Changes to an antibody Fv against a phosphopantetheine-binding protein

The target is a phosphopantetheine-binding protein from Actinomycetes: MERQDLRSVVVAAVTDVLAEEPVDDDAADLREQGMTSVEMVSLLMALEDELGIAIPDDLLDPQNFASLERIVATVSPLVAR

The starting Fv, with heavy chain (HC) and light chain (LC) each numbered sequentially: VH: EVQLQESGPSLVKPSQTLSLTCSVTGDSITRGSWSWIRKFPGNKLEYMGYINSLGISNYHPSLKSRISITRDTSKNQHYLQLSSVTTEDTATYYCANGNQEYWGEGTLVTVSA VL: DIVLTQSPATLSVTPGDSVSLSCRASQSVSERLHWYQQKSHESPRLLIKYASIRASGIPSRFSGSGSGTDFTLSINSVETEDFGMYFCQQRSYRSATFGGGTKLEIK

Nothing here was measured; all structures and effects on binding are predictions.

The first candidate put aspartate in place of HC Asn52, and the target was predicted to find it a far looser partner. The asparagine, in CDR-H2, had lain against target Leu51 and hydrogen-bonded to its backbone, whereas the variant could not be placed reliably. Aspartate cannot donate a hydrogen bond as the amide can, and its charge was probably unwelcome near target Glu50.

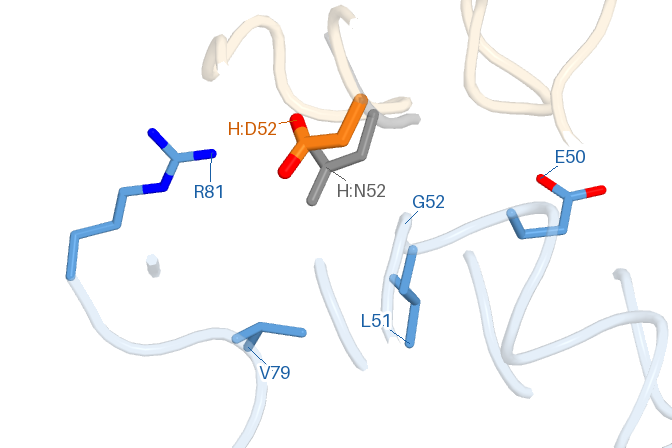
Aspartate (orange) in place of HC Asn52 (gray), near target Glu50, Leu51 and Gly52 (blue). Each close-up shows one of several predicted models, with close polar atoms joined by dashes; the text follows the consensus of the predictions, so the two can differ.

With valine installed in place of HC Leu54, isoleucine of HC Asn99, isoleucine of LC Glu31 and histidine of LC Ser52, the binder was predicted to be much inferior. Leu54 had nestled among target residues including Leu6, Val9, Leu51 and Val79, while valine only grazed Asp5 and Val9. Ile99, in CDR-H3, lacked the asparagine's hydrogen bond to target Asp49. Neither LC position made steady contact, but the binder shifted and HC Arg31 lost its salt bridge to target Glu50. No single change could be blamed.

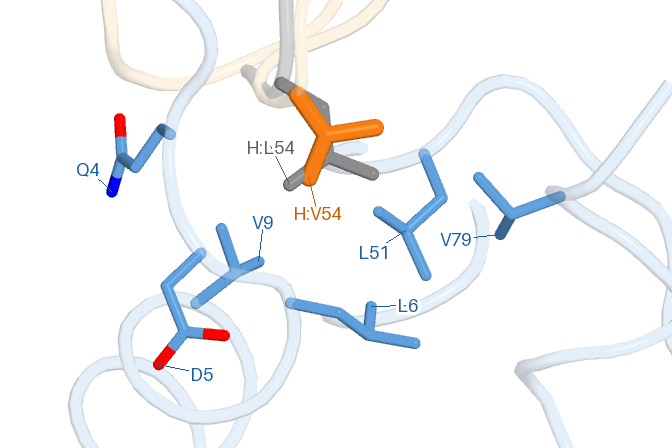
Valine in place of HC Leu54, among target Leu6, Val9, Leu51 and Val79.

Introduced into CDR-H1, aspartate in place of HC Ser33 severely compromised the predicted affinity. The serine had hydrogen-bonded to the backbone of target Asp49, and no dependable complex emerged without it. A carboxylate so close to target Asp49 and Glu50 would presumably be repelled.

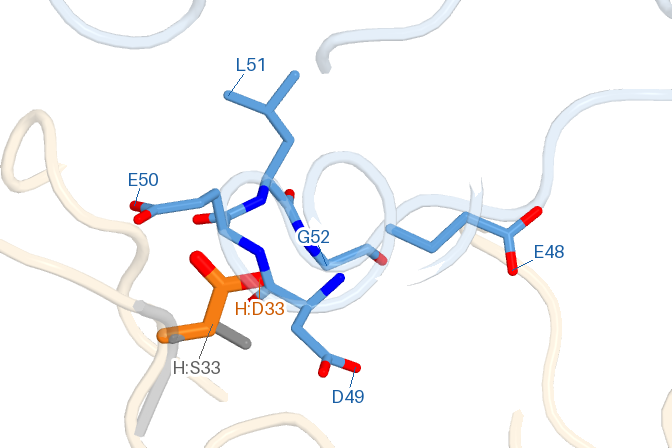
Aspartate in place of HC Ser33, laid onto the earlier pose beside target Asp49 and Glu50.

Given tyrosine in place of LC Arg94, the expected binding was essentially unaltered. Neither side chain engaged the target from this CDR-L3 position. Elsewhere, HC Thr30 lost its hydrogen bond to target Gln4 and HC Leu54 its contact with Val79, apparently at little cost. The starting Fv remained the best design so far.

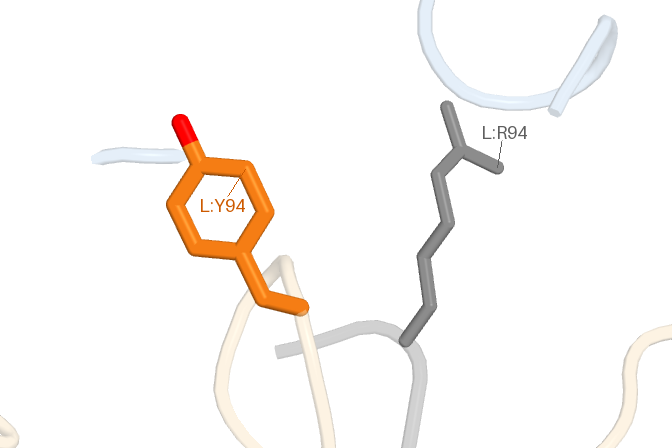
Tyrosine in place of LC Arg94, with the old binder laid onto the new pose and no target residue nearby.

The next candidate combined alanine in place of HC Ser53, aspartate in place of both LC Glu31 and LC Tyr93, and lysine in place of LC Arg94. The result was a predicted gain, and all four were carried forward. Ala53 gave up the serine's side-chain hydrogen bonds to target Glu50, but kept the link between their backbones and settled against Val9, a natural neighbour for a methyl group. The LC positions stayed out of steady contact, and HC Gly32 and Ser33 lost backbone bonds to target Glu50 and Asp49. Alanine is the tempting explanation, but it was never tried alone.

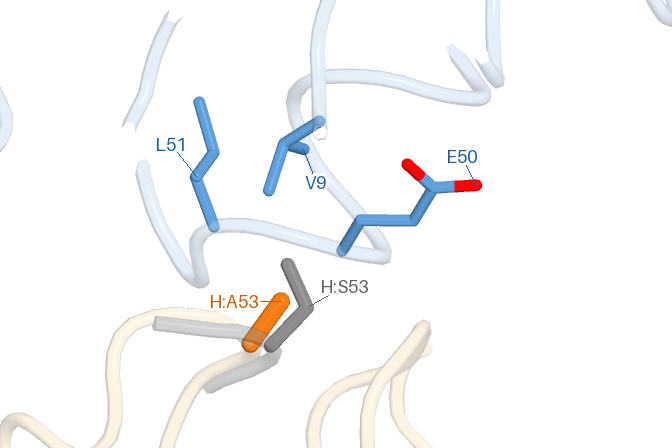
Alanine in place of HC Ser53, beside target Val9, Glu50 and Leu51.

Introducing asparagine in place of HC Tyr50, leucine of LC Arg32, phenylalanine of LC Tyr50 and valine of LC Ser92 brought a steep decline in predicted binding. No credible pose was found. HC Tyr50 had covered target Gly52 and bonded to its backbone, LC Arg32 had formed salt bridges with Glu48 and Asp57, and LC Tyr50 had bonded to Glu48; LC Ser92 had merely brushed Ala54. Stripping charge and hydroxyl groups from an acidic surface was probably costly, though the individual shares are unknown.

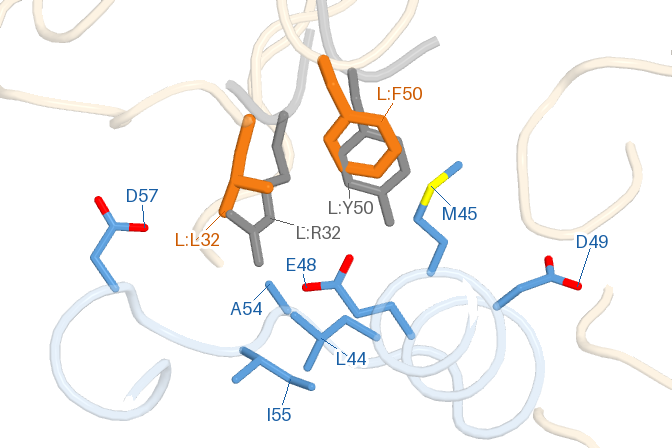
Leucine in place of LC Arg32 and phenylalanine in place of LC Tyr50, near target Met45, Glu48 and Asp57.

When glycine was engineered in place of HC Ser33 and threonine in place of HC Asn99, the target was predicted to find a looser partner. Threonine rested on target Asp49 as the asparagine had in the best design so far, but glycine lost the serine's bond to that residue's backbone. HC Tyr50 picked up such a bond, seemingly without compensating. The missing hydroxyl is a plausible cause, though not an isolated one.

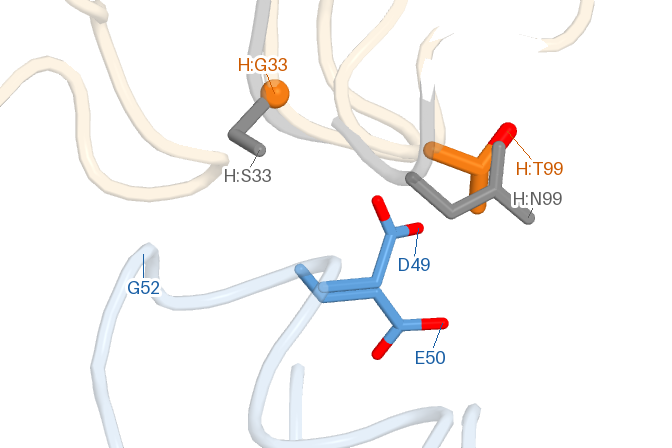
Glycine in place of HC Ser33 and threonine in place of HC Asn99, near target Asp49 and Glu50.

With only valine installed in place of HC Leu54, the binder was predicted to be about equivalent, and the change was not kept. The shorter side chain no longer reached target Leu51 or Val79, but it met Leu6 and Val9, and its backbone bonded to Gln4. This hydrophobic patch seemed to accept either residue.

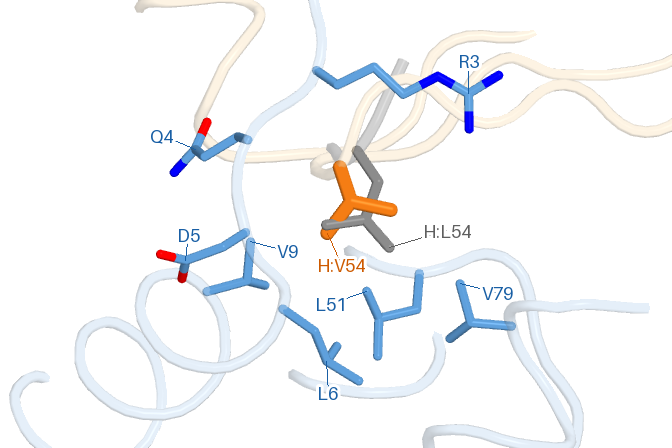
Valine in place of HC Leu54, near target Gln4, Leu6 and Val9.

Introduced together, asparagine in place of HC Ser33 and histidine in place of LC Tyr50 gave a badly compromised predicted affinity. Asn33 leaned on target Glu50 rather than bonding to the Asp49 backbone. His50, in CDR-L2, still lay on target Met45 but made no bond to Glu48, and LC Ser30 and Arg32 both let go of Asp57. Polar anchors on both chains had thus been disturbed.

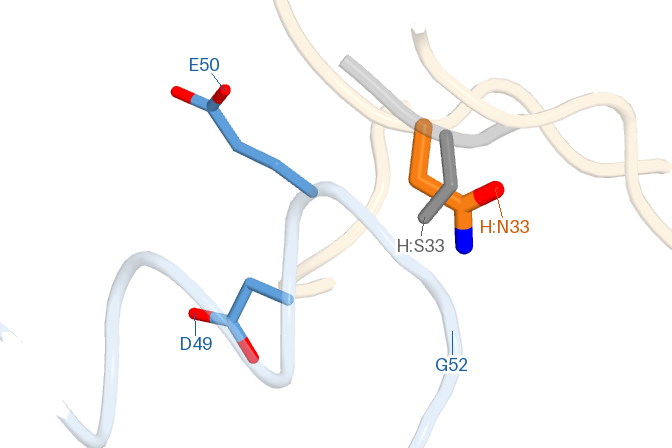
Asparagine in place of HC Ser33, beside target Asp49, Glu50 and Gly52.

Given tyrosine in place of both HC Thr30 and HC Ser33, methionine of HC Asn52 and asparagine of HC Gly98, the expected binding was greatly diminished. The variant could not be positioned with any certainty. Thr30 and Gly98 had been only marginal contacts, but Ser33 and Asn52 had held the target backbone at Asp49 and Leu51. Larger residues may have both broken those bonds and crowded the site.

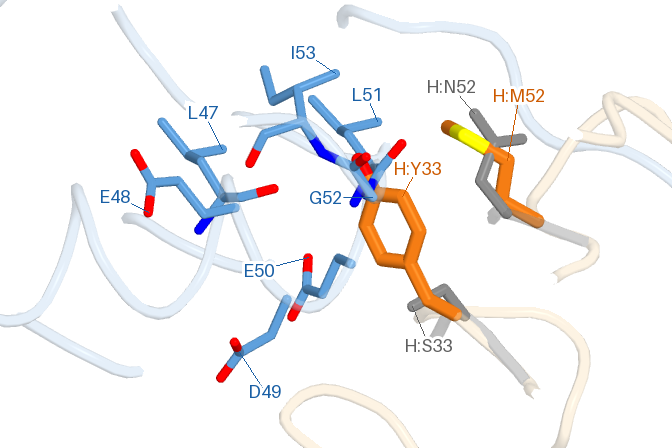
Tyrosine in place of HC Ser33 and methionine in place of HC Asn52, laid onto the earlier pose near target Asp49 to Gly52.

Binding was next computed for glutamine in place of HC Glu101, and the result was rough parity with the best design so far. This CDR-H3 position made no lasting target contact, charged or neutral, and the glutamate was retained.

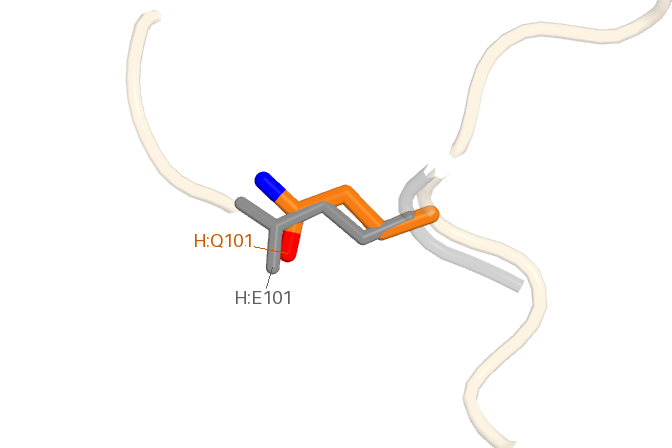
Glutamine in place of HC Glu101, with no target residue close enough to draw.

Introducing valine in place of HC Leu54 with isoleucine in place of HC Asn99 gave an improvement in predicted binding, and both were carried forward. Valine sat on target Leu6 and Val9, while Ile99 made a backbone hydrogen bond to Asp49, which the asparagine had only leaned on. HC Gly32 regained its bond to target Glu50, and LC Ile53 closed onto Met45. Since valine alone had been neutral, isoleucine or the pairing was probably responsible. The same pair had fared badly in the second candidate, so its value seemed to depend on the accompanying changes.

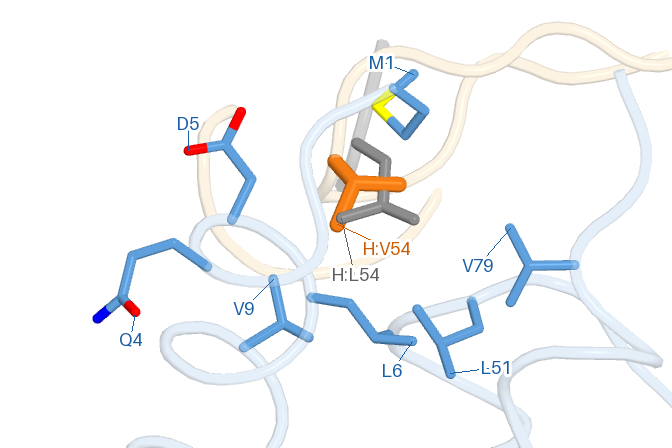
Valine in place of HC Leu54, with target Leu6, Val9, Leu51 and Val79.

When tyrosine was engineered in place of HC Gly98, the target was predicted to find a much looser partner. Where glycine had hardly reached target Asp49, the ring pressed on Asp49 and Gly52, and HC Ser33 found new backbone partners. However, HC Arg31, Gly32 and Ala53 all lost interactions with target Glu50. The added bulk seemed to buy local contact at the expense of a more valuable network.

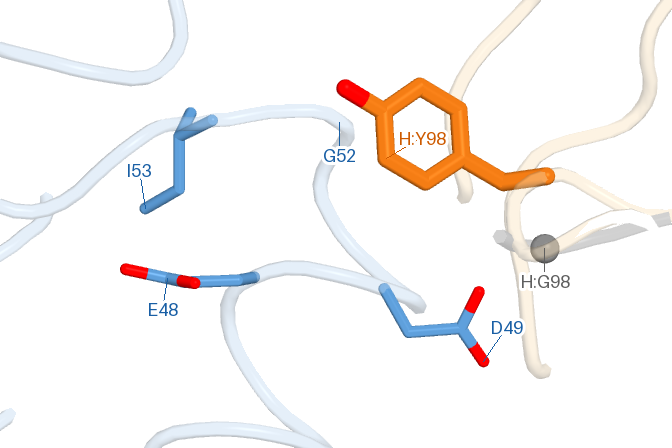
Tyrosine in place of HC Gly98, against target Asp49 and Gly52.

With leucine installed in place of HC Arg31, the binder was predicted to be inferior. The arginine had lain across target Ala12 and formed salt bridges with Asp16 and Glu50. Leucine only skimmed the surface, and neighbouring HC Gly32 lost its bond to Glu50. This spot appears to need both reach and positive charge.

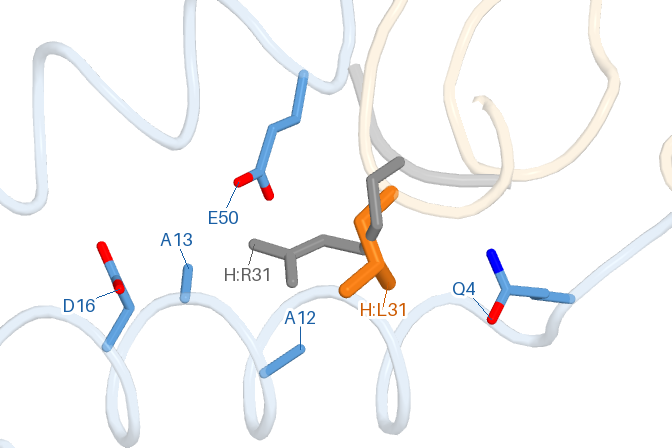
Leucine in place of HC Arg31, near target Ala12, Asp16 and Glu50.

Introduced into the design now carrying HC Val54 and Ile99, glutamine in place of HC Glu101 improved the predicted affinity and was kept. Again neither residue made steady contact, so the contacts do not explain the gain. Shedding a negative charge might help against an acidic target, but the earlier neutral result makes any such benefit dependent on context.

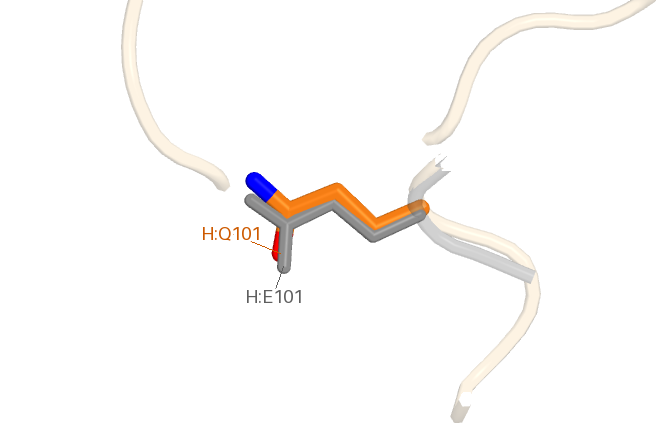
Glutamine in place of HC Glu101, with no target residue in view.

Given histidine alone in place of LC Tyr50, the expected binding was sharply diminished. Tyrosine had set its ring on target Met45 while bonding to Glu48, and the variant yielded no trustworthy complex. The shorter histidine probably could not do both jobs, consistent with its missing Glu48 bond when paired with HC Asn33.

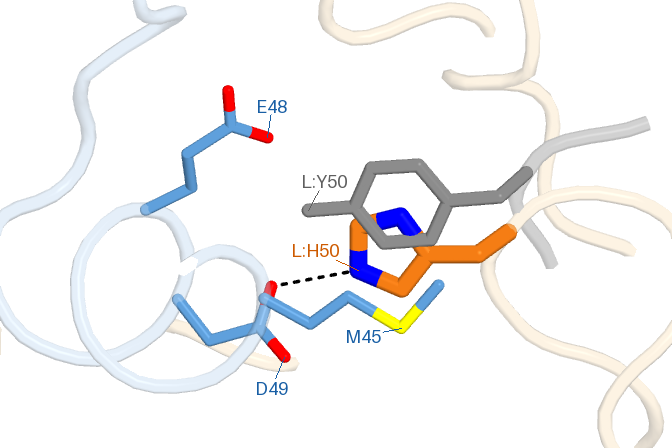
Histidine in place of LC Tyr50, near target Met45, Glu48 and Asp49.

The best design overall carried HC Ala53, Val54, Ile99 and Gln101 with LC Asp31, Asp93 and Lys94, and was predicted to bind far better than the start, in a confidently modelled complex: VH: EVQLQESGPSLVKPSQTLSLTCSVTGDSITRGSWSWIRKFPGNKLEYMGYINAVGISNYHPSLKSRISITRDTSKNQHYLQLSSVTTEDTATYYCANGIQQYWGEGTLVTVSA VL: DIVLTQSPATLSVTPGDSVSLSCRASQSVSDRLHWYQQKSHESPRLLIKYASIRASGIPSRFSGSGSGTDFTLSINSVETEDFGMYFCQQRSDKSATFGGGTKLEIK

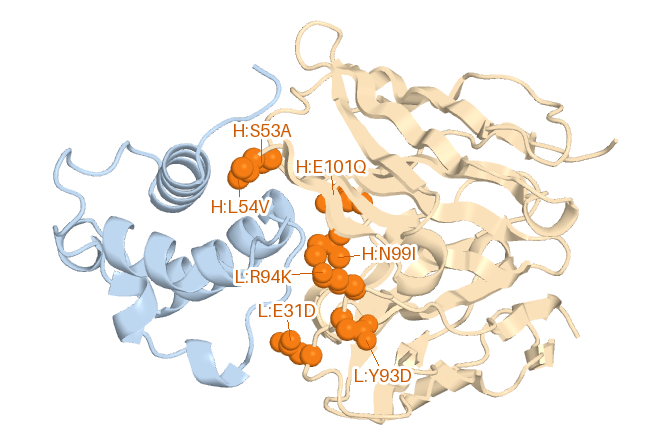
The final complex, with the target pale blue, the binder pale orange and the changed side chains as orange spheres.

Against this target, the predictions favor arginine at HC 31, facing Asp16 and Glu50, and the retention of LC Arg32, facing Glu48 and Asp57. They favor compact hydrogen-bond donors, HC Ser33 and Asn52, along the target backbone from Asp49 to Leu51, and tyrosines at HC 50, over Gly52, and LC 50, between Met45 and Glu48. The evidence for LC Arg32 and HC Tyr50 comes only from their contacts and a combined change. Modest hydrophobic residues at HC 53 and 54 suit the patch at target Leu6 and Val9, while HC Ile99 and Gln101 were favored in some contexts only. The predictions argue against acidic residues at HC 33 or 52, bulk at HC 98, histidine at LC 50, and new contacts that cost the hold on target Glu50.